A tryptophan sits in the middle of a helical face on our target, a RiboL-PSP-HEPN domain-containing protein from the Parcubacteria group, with phenylalanines and leucines around it and charged residues at the edges. Facing it is an 87-residue minibinder. All the structures and binding effects that follow are computed, and none has been measured.

The target sequence: METEKESEYLKGLMGAVEDKLSITKKEIETVNFIFWLTCLCEKQIATTAMWVELSNWAKLGGMPKSDEFFEYVFEEISFMGKIKIMEKMTELYGSDVPQWKPFINFLKKLNDSRNKIAHFKFKELMWGNKKIEEEQTKVEIIDEFLKLGENLGEGVKKSTETAWHLSQK

The starting binder: MSREDLKRFAKEALKLIAMSPSESATEASLEGALFFLSSVFDGDEEELLDFLEEVGEDIDDDEEDAEDVREALSDFIDFVKDYFDNL

Predicted complex (target, then binder):
């Protein structure tokens, strides 16, 4: 999974080289920004899914082996597949964490840029009406990401800790 | 992006990296950080390491997660050095 993502990223750059570098240094920086942000989003989804799973197991009085699931199963899931996991968790638990829907919308915008990169459309990397290569646009994306991430798992984490504590009585 | 914006993002990214349930996802996130920051600093290892030292200076030891963030930063610094040693 990770190797396929790295291979797809590198293939995108190789295609630009074969087209005699239609890609600028600023476009390369932007591609790298999107790649890093994608990795960070995947960590946010994994952490959120971990707290949901722990909460479910705590309610049953058990203790899951979450590390094996995340190491060997979750990492095999595509980025779009991870978005669908967030959508499913929102369907099942979303009344407790209203930030999940805005975060899913953020993920879908990021995925649009990933699809543009996969098709070598480096001049079409947009965030709404703004070019991602603009420094202010990157700052706005970072601020949005950090704000959305502040509370993604917090309500579920707190509920899990409470349930786990009660199950120990 | 200002140097202060970069430091803020790097610090927050390290917090997220430190809390990940997957070791494989941690390595991917370090690669992403390396590629992005390297492109910002034009592949200059010394500038990147100087930047990471500045990030370390900005870590507030009174914060609950400071020790985990410093460990993640140390791991990333090692990852950067290893990458440039193998070019």

That tryptophan is the target's W36. The binder meets it with F9 and A13 from helix 1, and S29, A33 and F36 from helix 2. The loop between those helices reaches toward the target's K43, F70 and E71. Each mutant is built on the running best, initially the starting binder, and every replacement is in the binder.

The predicted grip of the V40A mutant on the target loosens sharply. The binder's V40, on helix 2, rests against the target's E29, and with alanine there the model finds no convincing way to dock the pair. That is a big effect for one modest contact, so the valine may also help hold the binder in shape.

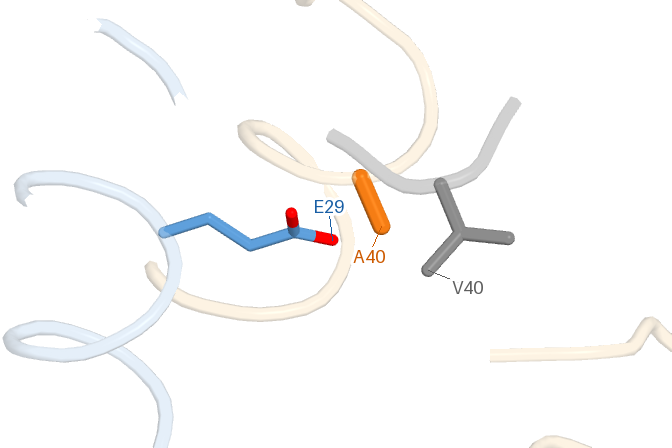
V40A beside the target's E29, with the old side chain in gray, the new one in orange and target residues in blue. In every panel, a dashed line is a polar contact in that particular model; the text follows the consensus of the predictions, so the two can differ.

For I17F+A33P, the model expects binding to hold. On helix 1, phenylalanine keeps the isoleucine's contact with the target's K43 and adds L40, while the proline in helix 2 lies against the target's W36 as alanine did. The binder's loop picks up the target's T47 but gives up hydrogen bonds to E71. Gains and losses may cancel, and neither replacement is kept.

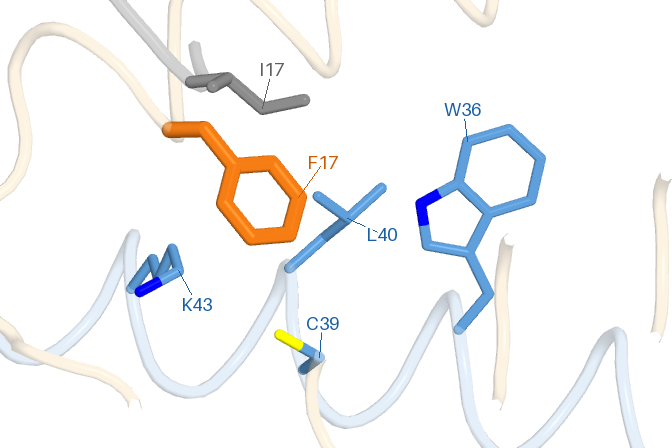
I17F with the target's W36, C39, L40 and K43.

Engineered into the running best, P21A+F36H greatly loosens predicted binding, leaving no reliable docked structure. The binder's loop residue P21 normally touches the target's A46 and F70, and its F36 nestles among E29, N32, F33 and W36. Alanine makes the loop more flexible, and histidine brings polar atoms into an aromatic cluster. Either could be responsible.

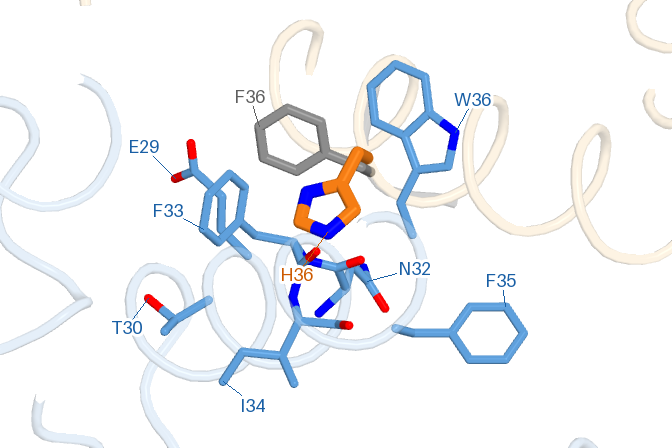
F36H laid onto the earlier design's pose, near target residues including N32, F33 and W36.

Judged against the running best, F35M+V40P confers much weaker predicted binding. In helix 2, the binder's F35 lies against the target's N32 and F35 and makes a backbone hydrogen bond to N32. The mutant cannot be placed with confidence, so there are no new contacts to compare. Proline can disrupt a helix, and position 40 has already proved sensitive, but the methionine may contribute too.

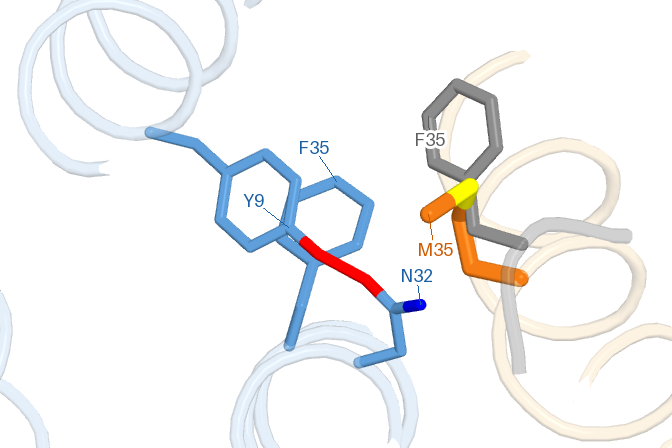
F35M laid onto the earlier design's pose, with the target's Y9, N32 and F35.

Next comes F9L+E31R, whose modelled binding is weaker than that of the running best. The binder's F9 spans the target's F33, W36, L40 and I142, whereas leucine reaches only W36 and I142. On helix 2, E31 merely grazes the target's F35, and arginine finds no lasting partner. Some loop contacts with the target's F70 and E71 also go. An underfilled hydrophobic patch is a plausible cause, though the pair does not isolate it.

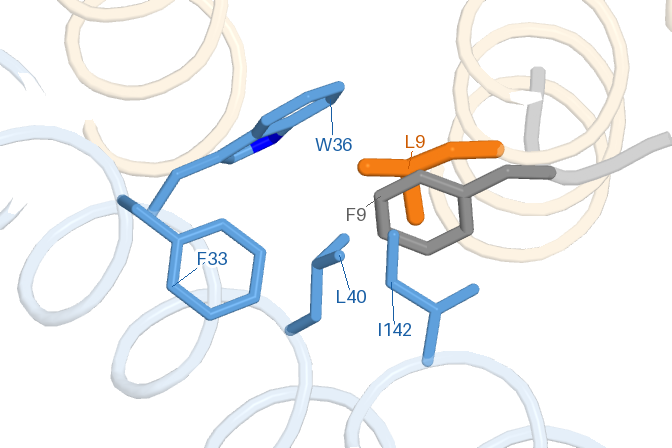
F9L with the target's F33, W36, L40 and I142.

Following S29D, the target is predicted to be bound better than by the running best. The serine, on helix 2, touches the target's K43 and makes a backbone hydrogen bond to W36. Aspartate trades that bond for a salt bridge with K43 and also touches the target's C39. Placing a negative charge beside the lysine probably explains the gain. S29D is carried forward in the new running best.

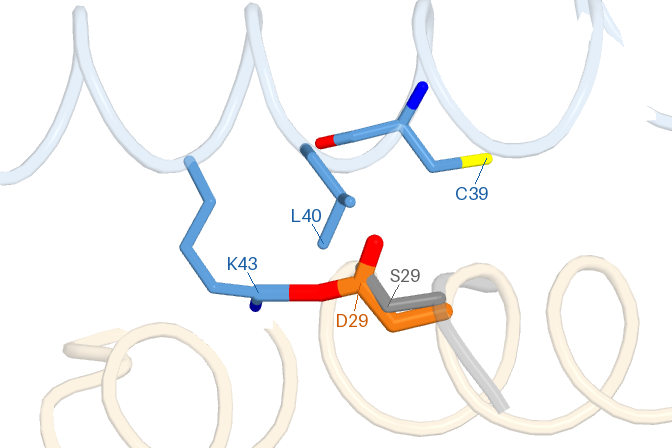
S29D with the target's C39, L40 and K43.

The modelled grip of the E23K mutant neither tightens nor loosens. The binder's loop residue E23 uses its backbone to hydrogen bond with the target's E71, and lysine only brushes that glutamate. Reversing the charge next to an acid looks attractive on paper, but no salt bridge forms, and E23 stays.

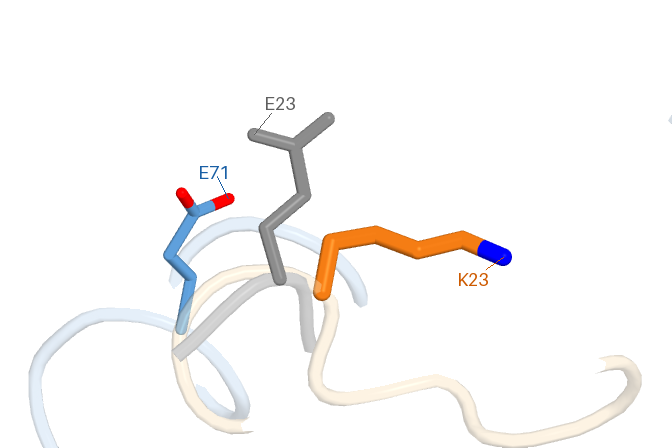
E23K beside the target's E71.

For R8Y+E12Y, the model expects binding to fall. Both positions are on helix 1. Y12 keeps the glutamate's contact with the target's L146, adds F145 and hydrogen bonds to Q44. Y8 also leans on L146, but the arginine's salt bridge to the target's D143 is gone, as are the binder's D5 and V40 contacts with the target's V139 and E29. Those losses may outweigh what the rings add.

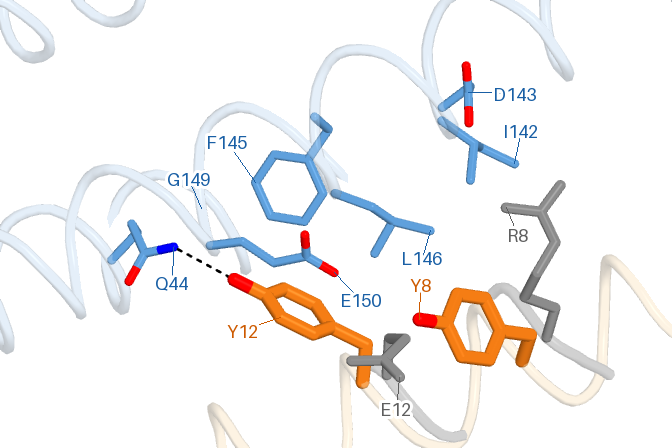
R8Y and E12Y among target residues including Q44, D143, F145 and L146.

Built into the running best, M1H+S22Y severely loosens predicted binding. The binder's M1 lies along the target's K138, V139 and I142, with a backbone hydrogen bond to E135, while S22 in the loop touches F70 and hydrogen bonds to E71. No trustworthy complex emerges for the mutant. Histidine may be a poor substitute for a flexible, greasy chain, or tyrosine may crowd the loop.

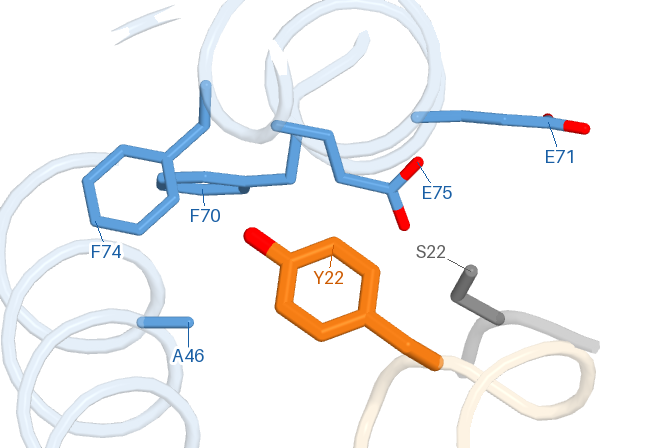
S22Y with the target's A46, F70, E71, F74 and E75.

Compared with the running best, L16Q+D29M confers greatly diminished binding in the model. The binder's L16, on helix 1, covers the target's L40, Q44 and F145. Glutamine keeps L40 and touches K43 but leaves the other two. Methionine at 29 fits against the target's C39, L40 and K43 yet cannot form the salt bridge, and the binder's S20 loses its hydrogen bond to K43. Each replacement seems to bring the wrong chemistry for its neighbors.

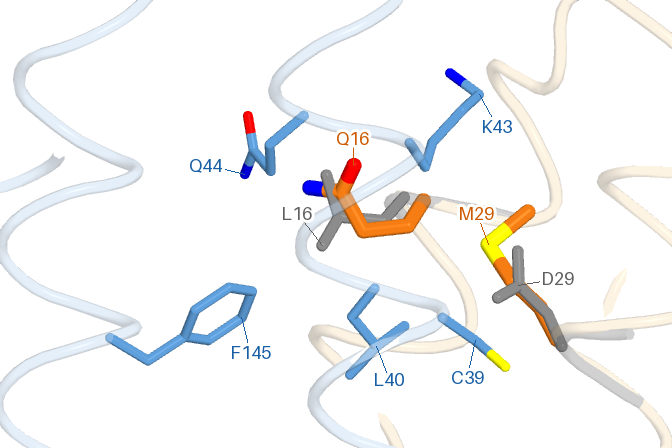
L16Q and D29M with the target's C39, L40, K43, Q44 and F145.

With L16E+S24Y, predicted binding is far weaker than that of the running best. Glutamate at 16 touches only the target's Q44, abandoning the hydrophobic L40 and F145. In the loop, tyrosine swaps the serine's hydrogen bonds to the target's E71 for packing against F70, E71 and E75. Both polar substitutes for L16 lose F145, which suggests that this spot wants a hydrocarbon, although each arrives with a second replacement.

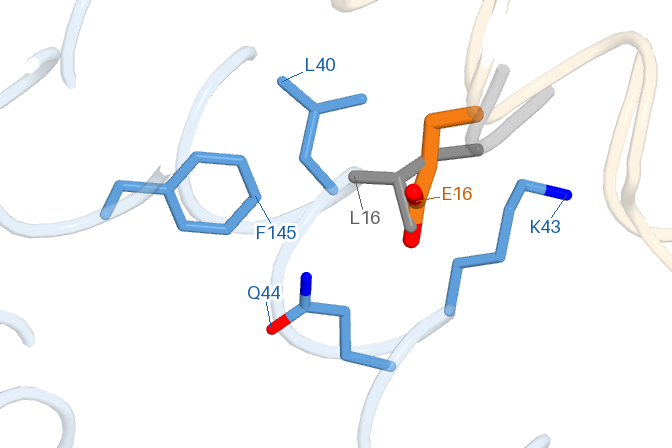
L16E with the target's L40, K43, Q44 and F145.

Following S24Y+F36H, the target is expected to be bound much worse than by the running best. The tyrosine again forfeits the hydrogen bonds to the target's E71, this time spreading over A46, F70, F74 and E75. Histidine stays among the target's N32, F33 and W36 and hydrogen bonds to the backbone of F33, but loses E29. Each replacement has now appeared in two poor pairs, and their shares of the damage remain unknown.

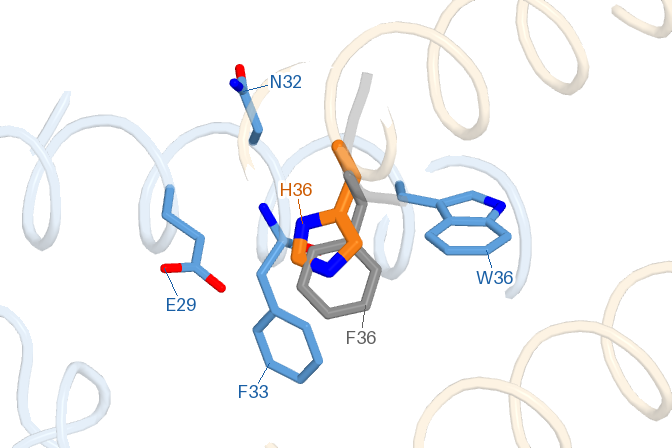
F36H with the target's E29, N32, F33 and W36.

The computed grip of the F35Y mutant is about the same as that of the running best. Tyrosine preserves the phenylalanine's packing and backbone hydrogen bond with the target's N32, and its hydroxyl reaches the target's S7. The extra bond brings no clear benefit, perhaps because water serves those polar groups just as well. The binder keeps F35.

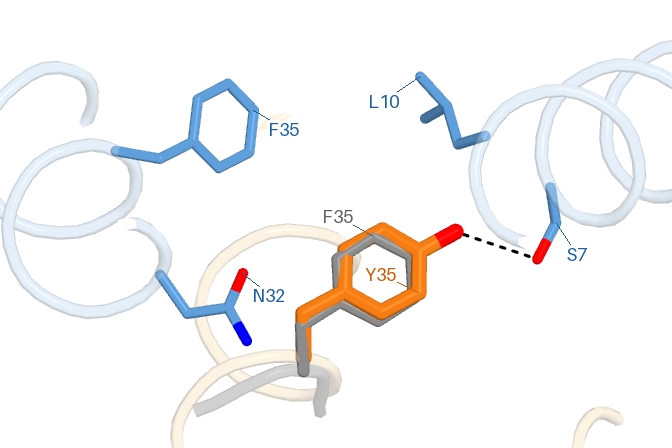
F35Y with the target's S7, L10, N32 and F35.

For D29L, the model expects binding to fall steeply. Leucine sits against the target's C39 and L40 but loses K43 altogether, salt bridge included. Farther off, the binder's L16, P21 and S39 let go of the target's F145, F70 and E29, respectively. Leucine does worse where aspartate improved on serine, and methionine also appeared in a poor mutant, so position 29 seems to need a short, polar partner for the lysine.

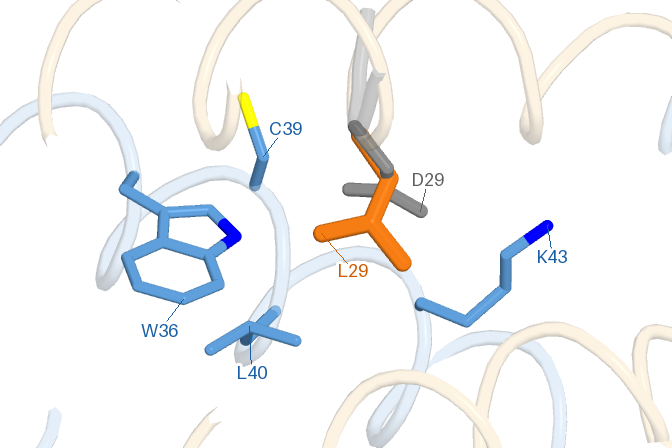
D29L with the target's W36, C39, L40 and K43.

Introduced into the running best, F36L+S39N loosens predicted binding drastically, and the docking becomes uncertain. Leucine is hydrophobic but lacks the flat ring that the binder's F36 presents to the target's F33 and W36. Asparagine adds bulk one helical turn away, where S39 meets the target's E29. Losing the ring is a reasonable suspect, but asparagine cannot be cleared.

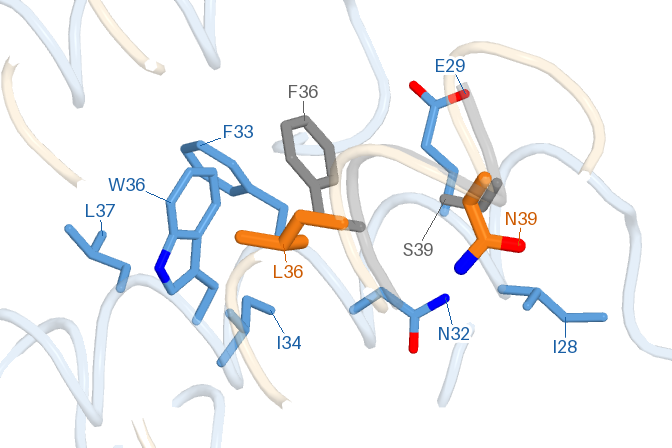
F36L and S39N laid onto the earlier design's pose, near target residues including E29, N32, F33 and W36.

Set against the running best, F36K confers far poorer predicted binding, again with no dependable placement on the target. Here position 36 changes alone, putting a charged, flexible chain where a ring lay against the target's F33 and W36. The nearby E29 on the target apparently cannot compensate. Together with the histidine and leucine mutants, this points to a need for a large, nonpolar ring.

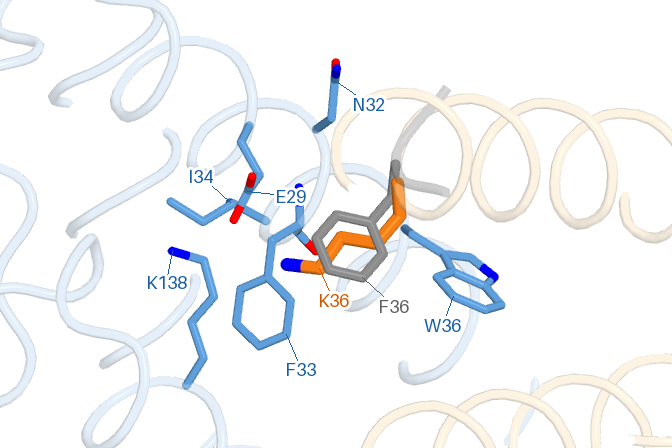
F36K laid onto the earlier design's pose, near target residues including E29, F33, W36 and K138.

For the E12Y+S24G mutant, modelled binding is stronger than that of the running best. Where glutamate touched only the target's L146, tyrosine covers F145, L146 and G149 and hydrogen bonds to Q44. Glycine gives up the serine's bonds to the target's E71 and just skims K43. Meanwhile, the binder's F9 extends to the target's L37 and F145, and R8 adds L146.

Unlike R8Y+E12Y, this mutant retains the arginine that pairs with the target's D143. The tyrosine is therefore a tempting explanation, but the glycine may also help by relaxing the loop. Both replacements join the running best.

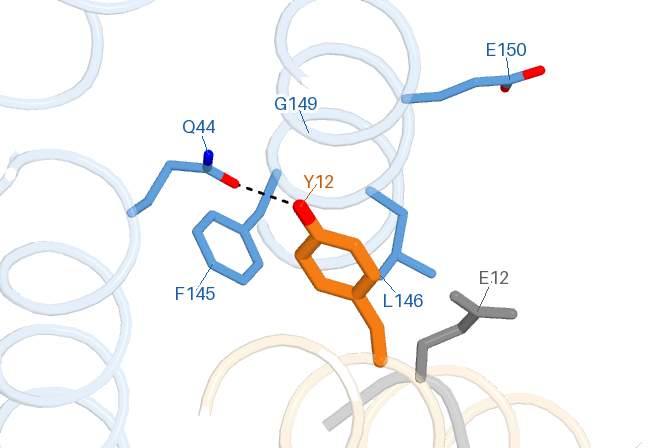
E12Y with the target's Q44, F145, L146, G149 and E150.

Following M19H, the target is predicted to be bound about as well as by the running best. Position 19 lies at the end of helix 1, where methionine and histidine alike make only glancing contact with the target's T47. There seems to be little to gain or lose here, and M19 stays.

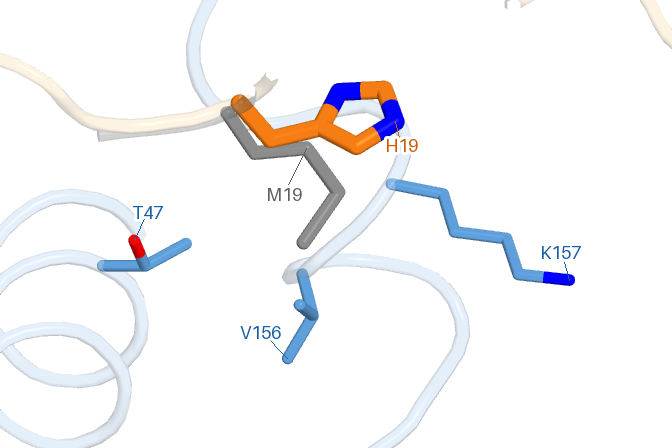
M19H with the target's T47, V156 and K157.

The best design overall is E12Y+S24G+S29D. It is predicted to bind far better than the starting binder, with a confidently modelled interface.

Its sequence: MSREDLKRFAKYALKLIAMSPSEGATEADLEGALFFLSSVFDGDEEELLDFLEEVGEDIDDDEEDAEDVREALSDFIDFVKDYFDNL

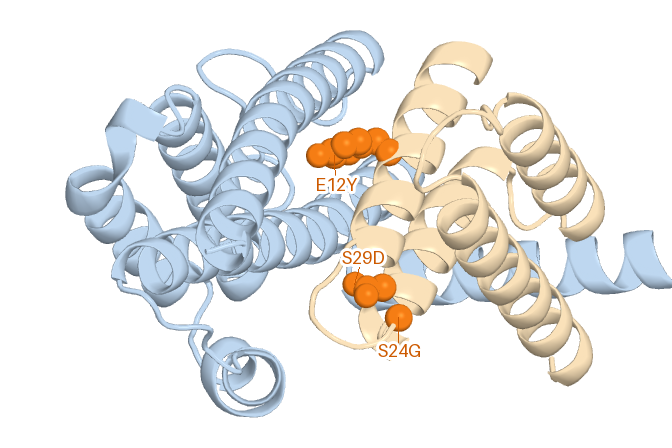
The final complex, with the target in pale blue, the binder in pale orange and the side chains that differ from the start as orange spheres.

The predictions favor a binder that covers the target's hydrophobic center with rings. The binder's F36 sits against the target's F33 and W36, and its F9 bridges those residues to L37, L40, I142 and F145, with a small A13 alongside. Position 16 appears best left as leucine over the target's L40 and F145. A tyrosine at 12, favored here together with glycine at 24, extends the cover to L146 and adds a hydrogen bond to Q44.

Around that center, the predictions favor matched charges: aspartate at binder position 29 for the target's K43 and, less certainly, arginine at 8 for its D143. The binder's M1 and P21 cover the outer edges, and V40 is worth keeping even though it makes no steady contact in the final model. Positions 19 and 23 tolerate the replacements tried, as does 35 with tyrosine, and hydrogen bonds to the target's E71 look dispensable. The things to avoid are a greasy side chain at 29, lysine at 36 and alanine at 40. On the weaker evidence of paired replacements, the predictions also discourage losing the phenylalanine at 9 or 36, making 16 polar, or putting tyrosine into the loop at 22 or 24.